Interviewer: A tryptophan sits on a loop of this target, near a strand carrying a phenylalanine and two acidic residues. The protein is an Asp23 family member from Actinomycetes, and the design is an 85-residue minibinder.

The target: MSTPDDHPADLVAHAVLAVPGVLDLHGGAPGEVATYLPGRRVRGVRLLEPGCEVHVVLDWTAPLGDTTDRIRAALRPIVDAPVHVFVEDVAVSEGQHP

The starting binder: SLEKEERIKRLFIILFQLVDQAFKDNPGIESTDMKKKMKEFKAGKISSKEMAEAVKEFVKENADKIDESTQIQFKETLEKLAKLQ

Computed backbone of the complex, before any changes:
């Protein structure tokens, strides 16, 4: 049994959510992007061989190019290339926390 | 609906950030016409459909000057806009 956050998808999600300007991971409509695990799922993360896709909601004030570059940099020690970053939506950060 | 209209506005925020990123990445891209259209859109002088079409043409005309990952994001955002209409 792994500890919480030991699965590669959990490591990816944690790293993405730590990037300033990232508000959430988003599975898209109809919500199909996720890594499915026993009894749970990691939304917005699809692991590839190699690489991954991450689907995010950004703070509407976050500079998109810089923020997506930081996401790729944060994921570099975790997954091999390619890392595909999709900005699904923007939102206001006040009143909501991941 | 109001929910759909707000979603469209948020997608245009993403789209305009992608346009600004393209200008930042390649200053050789002619920006005057696109910036004028974006200003007209913000002023309510052109429709969402007209603005989205203008961005689509911009990406097509400048495809050789826009990074592949940025082109993919343009395509995804424009497709989402097209579905909302």
């Amino acid at each position: 049994m792994s500890t919480p956050d030991d699965h590669p998808a959990d490591l990816v999600a944690h790293a993405v959510l730590a990037v300033p300007g990232v508000l959430d991971l988003h599975g898209g409509a109809p919500g199909e992007v996720a890594t499915y695990l026993p009894g749970r799922r990691v939304r917005g993360v699809r692991l590839l061989e190699p690489g991954c896709e991450v689907h995010v909601v950004l703070d509407w004030t976050a500079p998109l190019g810089d923020t997506t570059d930081r996401i790729r940099a944060a994921l570099r020690p975790i997954v091999d290339a390619p890392v595909h970053v999709f900005v699904e939506d923007v939102a206001v950060s006040e009143g909501q926390h991941p | 609906s109001l929910e759909k209209e707000e979603r469209i506005k948020r997608l245009f925020i993403i789209l305009f950030q992608l346009v600004d990123q393209a200008f930042k990445d390649n200053p050789g891209i002619e920006s005057t016409d696109m910036k004028k259209k974006m200003k007209e859109f913000k002023a309510g002088k052109i429709s969402s459909k007209e603005m989205a079409e203008a961005v689509k043409e911009f990406v097509k005309e400048n495809a050789d000057k826009i990074d592949e990952s940025t082109q993919i994001q343009f395509k995804e955002t424009l497709e989402k806009l097209a579905k909302l209409q």

How do they meet?

Designer: Every structure and change in binding here is a prediction, with nothing measured. The binder's helix 1 lays Ile13 and Ile14 against the target's Val90, near that tryptophan, Trp60. Its Arg7 and Arg10 pair with the target's Asp89, Gln17 and Leu18 meet Leu64, and Lys24 reaches Asp66. From helix 4, Ile72 and Glu76 rest against the target's Phe86, and Lys80 pairs with Glu88.

Interviewer: Each step swaps binder residues in the incumbent, the best design so far. What does R7Y+R10W+Q21S do?

Designer: The calculation strongly disfavors it. No reliable complex emerges, so the new contacts are unknown. Both arginines paired with the target's Asp89, and Gln21 touched Gly65. Aromatic rings cannot replace those salt bridges, which may explain the loss.

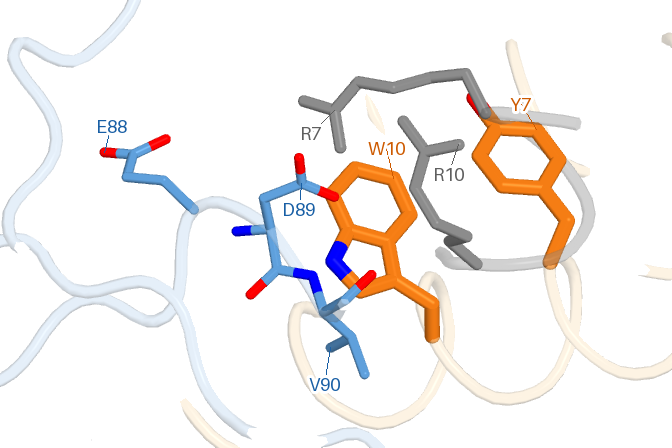
R10W and R7Y near the target's Glu88, Asp89 and Val90, with old side chains gray, new ones orange and target residues blue. These views use one predicted model apiece and draw its polar contacts as dashes; the text counts only contacts that most of the models share.

Interviewer: And R7L+R10S+L18E?

Designer: It is heavily disfavored too, with no dependable pose. The same positive charges go, and an acid replaces the leucine against the target's Leu64. Either change could be costly.

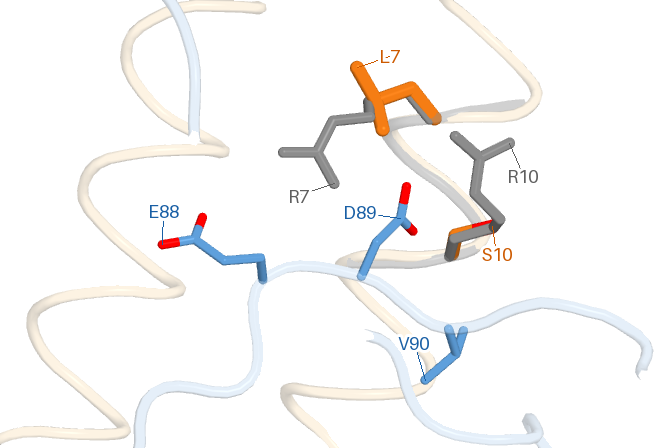
R10S and R7L, laid onto the earlier pose, near the target's Glu88, Asp89 and Val90.

Interviewer: What about Q73K, in helix 4?

Designer: That swap alone is strongly disfavored, leaving the placement uncertain. Gln73 only grazes the target's Leu64, Arg72, Val85 and Val87. A positive charge may sit badly among greasy side chains and an arginine.

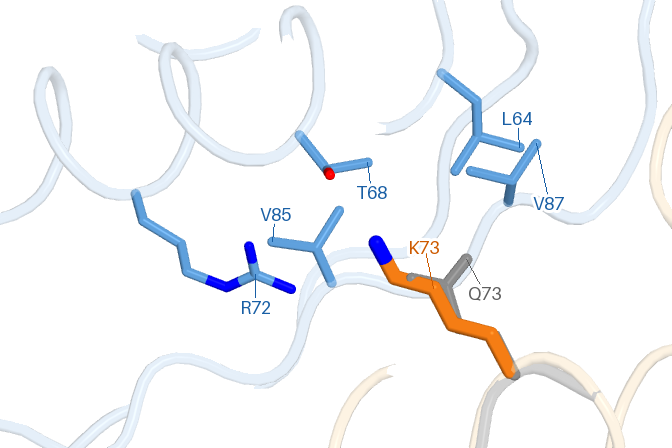
Q73K, laid onto the earlier pose, with the target's Leu64, Thr68, Arg72, Val85 and Val87.

Interviewer: How does Q17S+S69D+I72V fare?

Designer: The calculation is indifferent, so the incumbent stays. Ser17 still touches the target's Leu64 but loses glutamine's hydrogen bonds to the Ala62 and Leu64 backbone, which suggests they are dispensable. The binder's Asp69 skims the target's His84, and Val72 keeps the Phe86 contact.

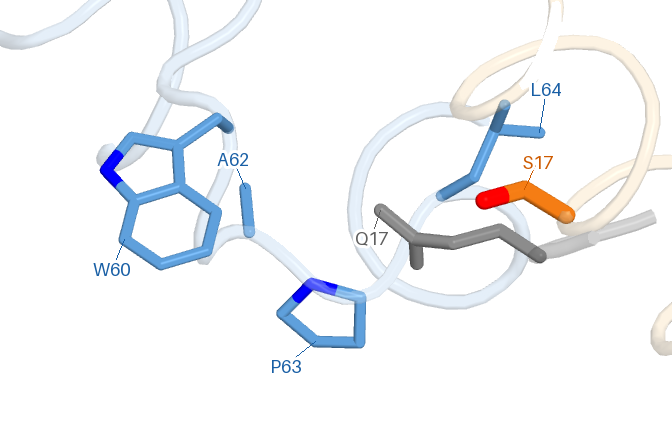
Q17S beside the target's Trp60, Ala62, Pro63 and Leu64.

Interviewer: Then R7E+Q17G+E76I?

Designer: It comes out about level. Glu7 gives up the target's Glu88 and Asp89, and Gly17 hardly reaches Leu64. Ile76 stays against Phe86, joined by Gln73, while Lys24 gains the target's Asp69. Those gains may offset the losses, but Arg7 does not look essential.

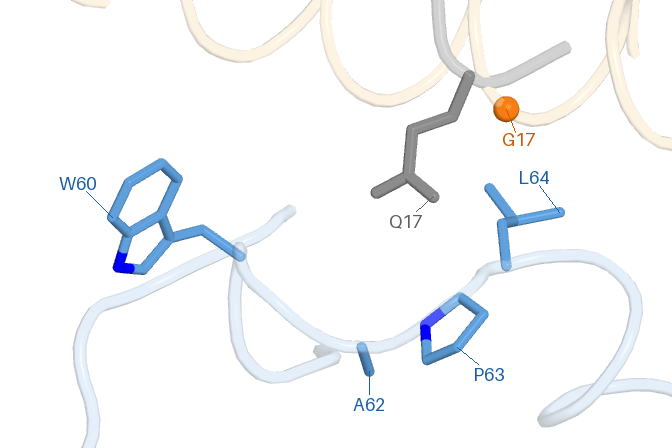
Q17G with the target's Trp60, Ala62, Pro63 and Leu64.

Interviewer: What happens with Q17L?

Designer: It is strongly favored by the calculation and becomes the incumbent. Leucine trades the backbone hydrogen bonds for nonpolar contact with the target's Leu64 and Val87. The pose shifts, bringing Arg10 and Ile13 against the target's Trp60 and Lys24 to its Asp69, while Ile14 leaves Val90. Covering more greasy surface plausibly drives the gain.

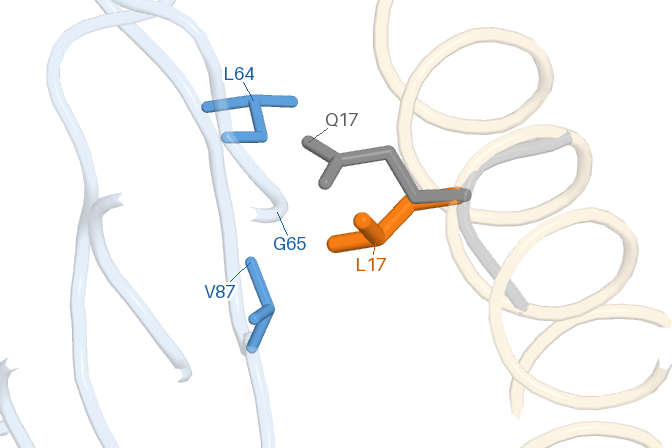
Q17L, with the old binder laid onto the new pose, near the target's Leu64, Gly65 and Val87.

Interviewer: From there, L17Q+M34I+S69I?

Designer: The calculation disfavors it. Gln17 recovers its hydrogen bonds, but its position loses the target's Val87, and the Trp60 contacts go. Ile69 exchanges serine's hydrogen bond to the target's His84 for packing with His84 and Phe86. Position 34, in helix 2, stays clear of the target. Losing the leucine is a likely cause, though it is not isolated.

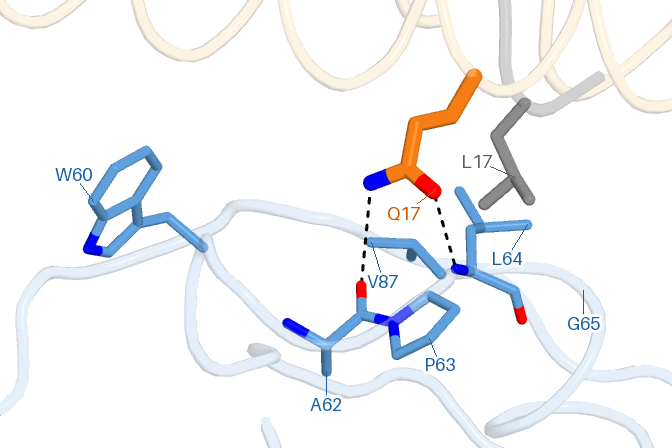
L17Q among the target's Trp60, Ala62, Pro63, Leu64, Gly65 and Val87.

Interviewer: And K24R by itself?

Designer: It is disfavored by a wide margin. Lysine paired with the target's Asp69, and arginine keeps that while adding Asp66 and Gly65. The contacts do not explain the result.

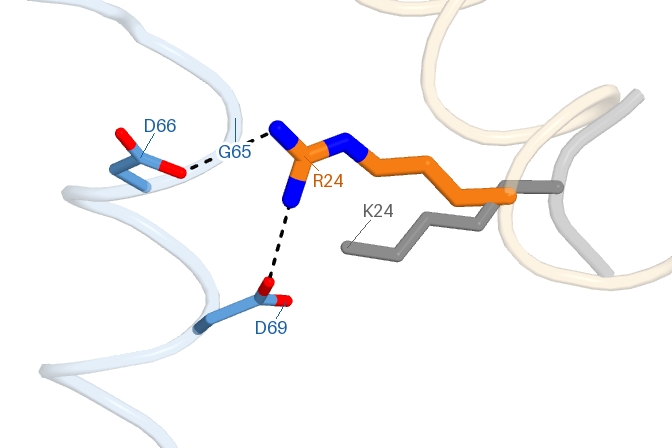
K24R beside the target's Gly65, Asp66 and Asp69.

Interviewer: What of R7N+R10Y+E76Y?

Designer: The calculation sharply disfavors it. Tyr76 hydrogen-bonds to the target's His55 and Glu88 and leans on Phe86, but Tyr10 loses arginine's hold on Trp60, Val90 and Asp89. Position 7 has no lasting contact before or after. The pose moves and Leu17 leaves the target's Val87, so helix 1 may lose more than helix 4 gains.

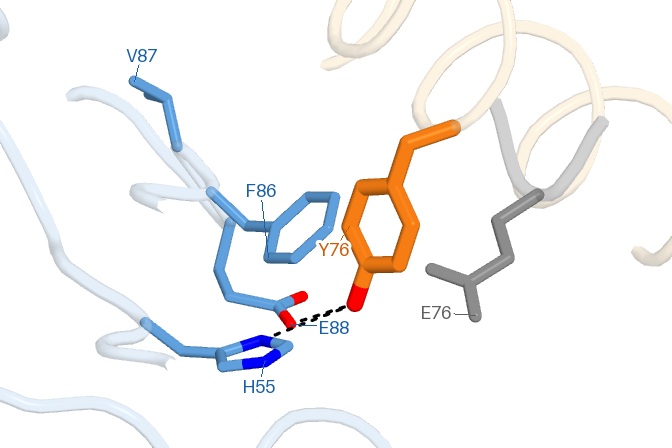
E76Y with the target's His55, Phe86, Val87 and Glu88.

Interviewer: Next is K24R+S69I+T77K.

Designer: This set is favored and carries forward. Lys77, where threonine made no regular contact, pairs with the target's Glu88 and hydrogen-bonds to the Val87 and Glu88 backbone. Ile69 covers the target's His84 and Phe86, and Arg24 keeps the bridge to Asp69. Gln73 also bonds to the Val87 backbone. A better grip on that strand may be the reason, but no swap earns sole credit, and K24R was costly alone.

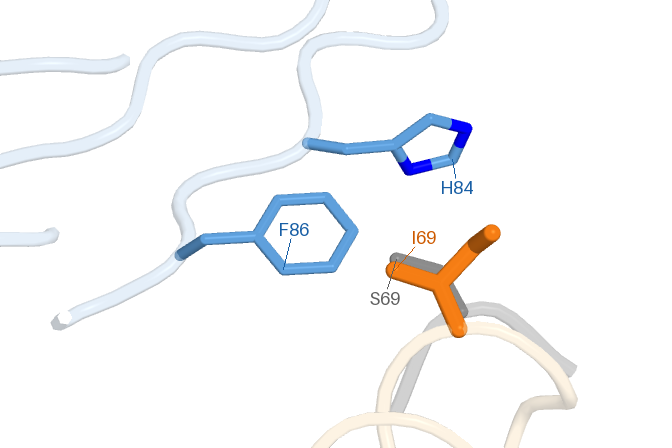
S69I against the target's His84 and Phe86.

Interviewer: How about R10E+I14M+L17Q?

Designer: Strongly disfavored, and the binder cannot be placed with confidence. The old residues together covered the target's Trp60, Leu64, Val87 and Val90. All three change at once, and Glu10 would probably face repulsion from the target's Asp89.

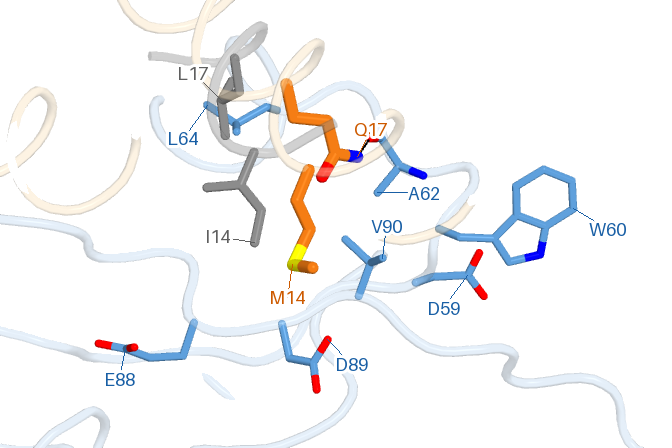
I14M and L17Q near the target's Asp59, Trp60, Ala62, Leu64, Glu88, Asp89 and Val90.

Interviewer: And R24E+K77A+K80F?

Designer: Again the calculation heavily disfavors it and finds no trustworthy arrangement. Arg24 paired with the target's Asp69, Lys77 paired with Glu88, and Lys80 lay near Glu88. Stripping those positive charges and adding an acid probably suits this acidic surface poorly.

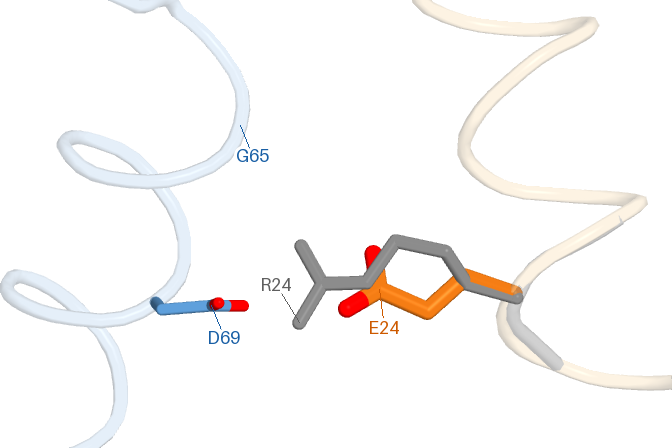
R24E, laid onto the earlier pose, near the target's Gly65 and Asp69.

Interviewer: Where does K9E+Q21H+Q73R land?

Designer: On the disfavored side. Gln73 was hydrogen-bonded to the target's Val85 and Val87 backbone, whereas arginine reaches for Glu88 and the backbone of Gly27, Pro30 and Gly31. His21 leaves the target's Arg72 for His84 and Phe86, and position 9 still touches Trp60. The pose shifts, and Ile14 and Lys77 lose the target's Val87, perhaps outweighing the new bonds.

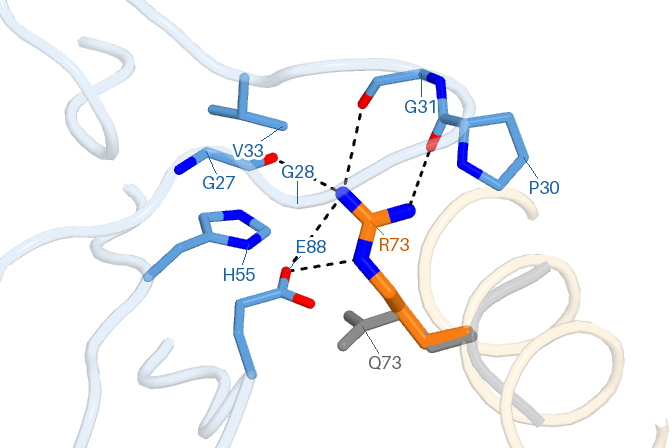
Q73R, with the old binder laid onto the new pose, among the target's Gly27, Gly28, Pro30, Gly31, Val33, His55 and Glu88.

Interviewer: What comes of E6I+R7K+K80E?

Designer: The calculation disfavors the trio. Glu80 puts a negative charge near the target's Glu88, Lys7 drops the bridge Arg7 makes to Asp89 in this incumbent, and Ile6 loses a faint Trp60 contact. Gln73 and Lys77 also release the Val87 backbone. Repulsion could be what unsettles helix 4.

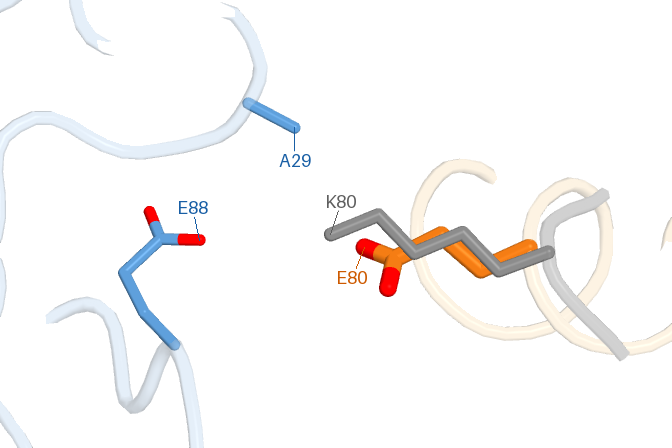
K80E near the target's Ala29 and Glu88.

Interviewer: And E5R+R7E+K9M?

Designer: It is neither favored nor disfavored. Glu7 loses the target's Asp89, positions 9 and 10 lose Trp60, and position 5 remains out of contact. The start of helix 1 seems forgiving.

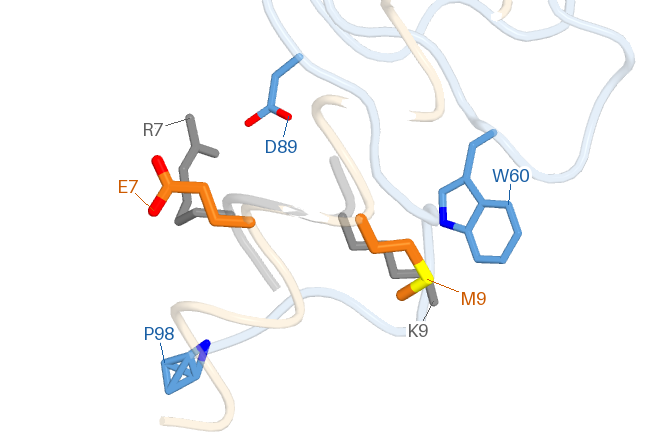
K9M and R7E with the target's Trp60, Asp89 and Pro98.

Interviewer: What about R10M+I13W+I14W?

Designer: It is strongly disfavored, with no credible docking. The old side chains all met the target's Val90. Two tryptophans may be too bulky there, and methionine removes the charge near Asp89.

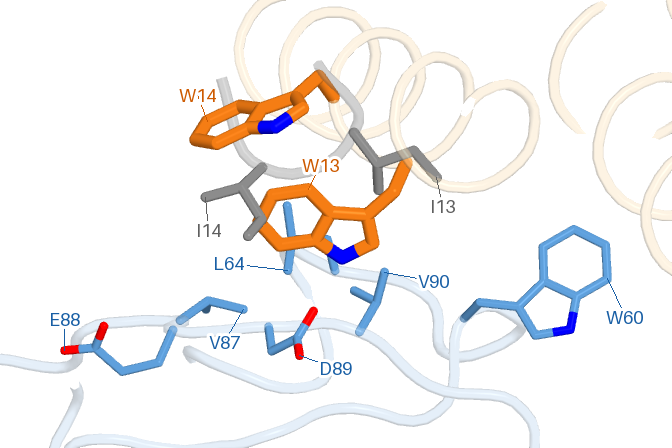
I14W and I13W near the target's Trp60, Leu64, Val87, Glu88, Asp89 and Val90.

Interviewer: And I14L alone?

Designer: The calculation disfavors it by a large margin. Leucine retains the target's Val87 and Asp89 but misses Val90. Gln21 also loses its bond to the target's Arg72, and Lys77 its bond to the Glu88 backbone. The two side chains are isomers, so shape appears to matter here.

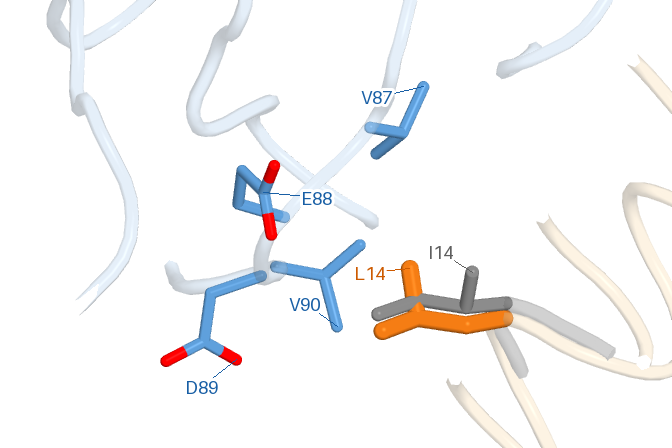
I14L against the target's Val87, Glu88, Asp89 and Val90.

Interviewer: How does L17Q+Q21L+T32K do?

Designer: It is favored and takes over as incumbent. Gln17 again hydrogen-bonds to the target's Ala62 and Leu64 backbone. Leu21 gives up the bond to the target's Arg72 and lightly brushes Leu64 and Gly65, while position 32, in helix 2, stays off the interface. Arg10 and Ile13 lose Trp60, but Leu18 gains Leu64, and Arg24 adds Gly65 and Asp66. Since L17Q also appeared in disfavored sets, its effect probably depends on its neighbors.

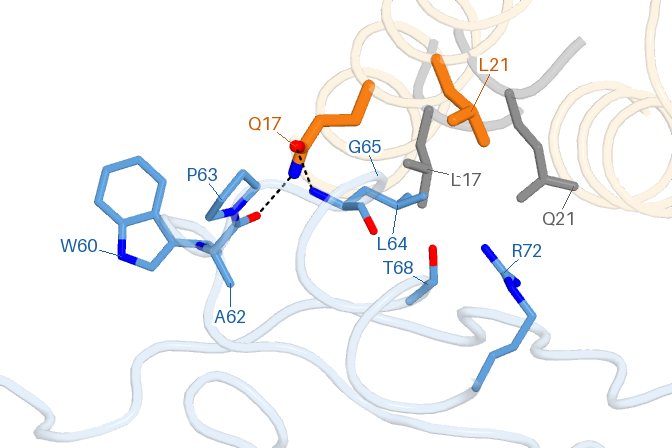
L17Q and Q21L with the target's Trp60, Ala62, Pro63, Leu64, Gly65, Thr68 and Arg72.

Interviewer: And I69T?

Designer: The calculation sees little difference, and isoleucine stays. Threonine keeps the target's Phe86 and replaces packing against His84 with a hydrogen bond, apparently an even trade.

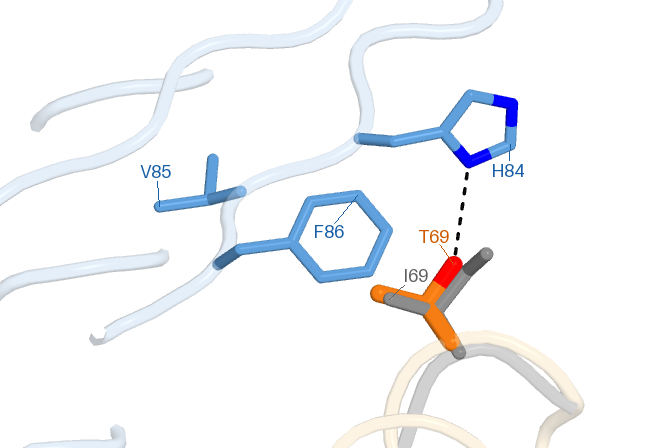
I69T beside the target's His84, Val85 and Phe86.

Interviewer: Which design is best overall?

Designer: The incumbent after L17Q+Q21L+T32K. It is strongly favored over the start, with a confidently predicted interface. Position 17 is back to glutamine, so the net change is Q21L+K24R+T32K+S69I+T77K.

Its sequence: SLEKEERIKRLFIILFQLVDLAFRDNPGIESKDMKKKMKEFKAGKISSKEMAEAVKEFVKENADKIDEITQIQFKEKLEKLAKLQ

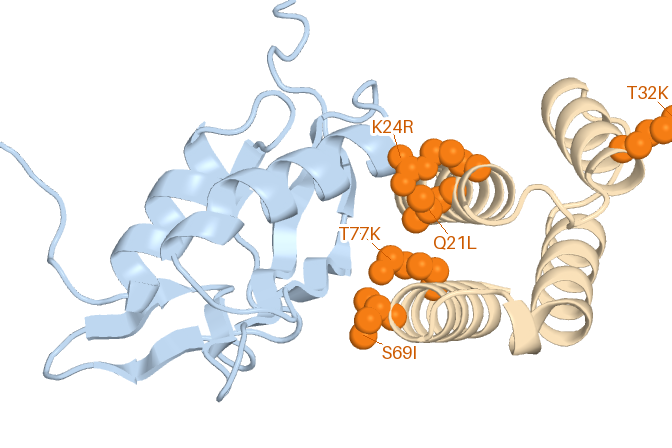
The whole final complex, with the target pale blue, the binder pale orange and side chains that differ from the start as orange spheres.

Interviewer: So what does this target want from a binder?

Designer: The predictions favor nonpolar cover for its Val90 and Leu64, supplied by the binder's Ile13, Ile14 and Leu18, with isoleucine specifically at 14. Position 17 can take leucine or a backbone-bonding glutamine, depending on context. In helix 4 they favor isoleucine or threonine at 69, against the target's His84 and Phe86, and glutamine at 73 to bond with the strand's backbone.

They also favor positive charges facing the target's acids: Arg10 at Asp89, Lys77 near Glu88, and a basic residue at 24 for Asp66 and Asp69, though arginine there is favored only alongside other swaps. Every set replacing Arg10 is strongly disfavored, but none changes it alone. Contact with the target's Trp60 appears optional.

The predictions argue against lysine at 73 and leucine at 14. Less certainly, because these came in combinations, they argue against arginine at 73, bulky rings at 10, 13 and 14, and acids at 10, 18, 24 and 80.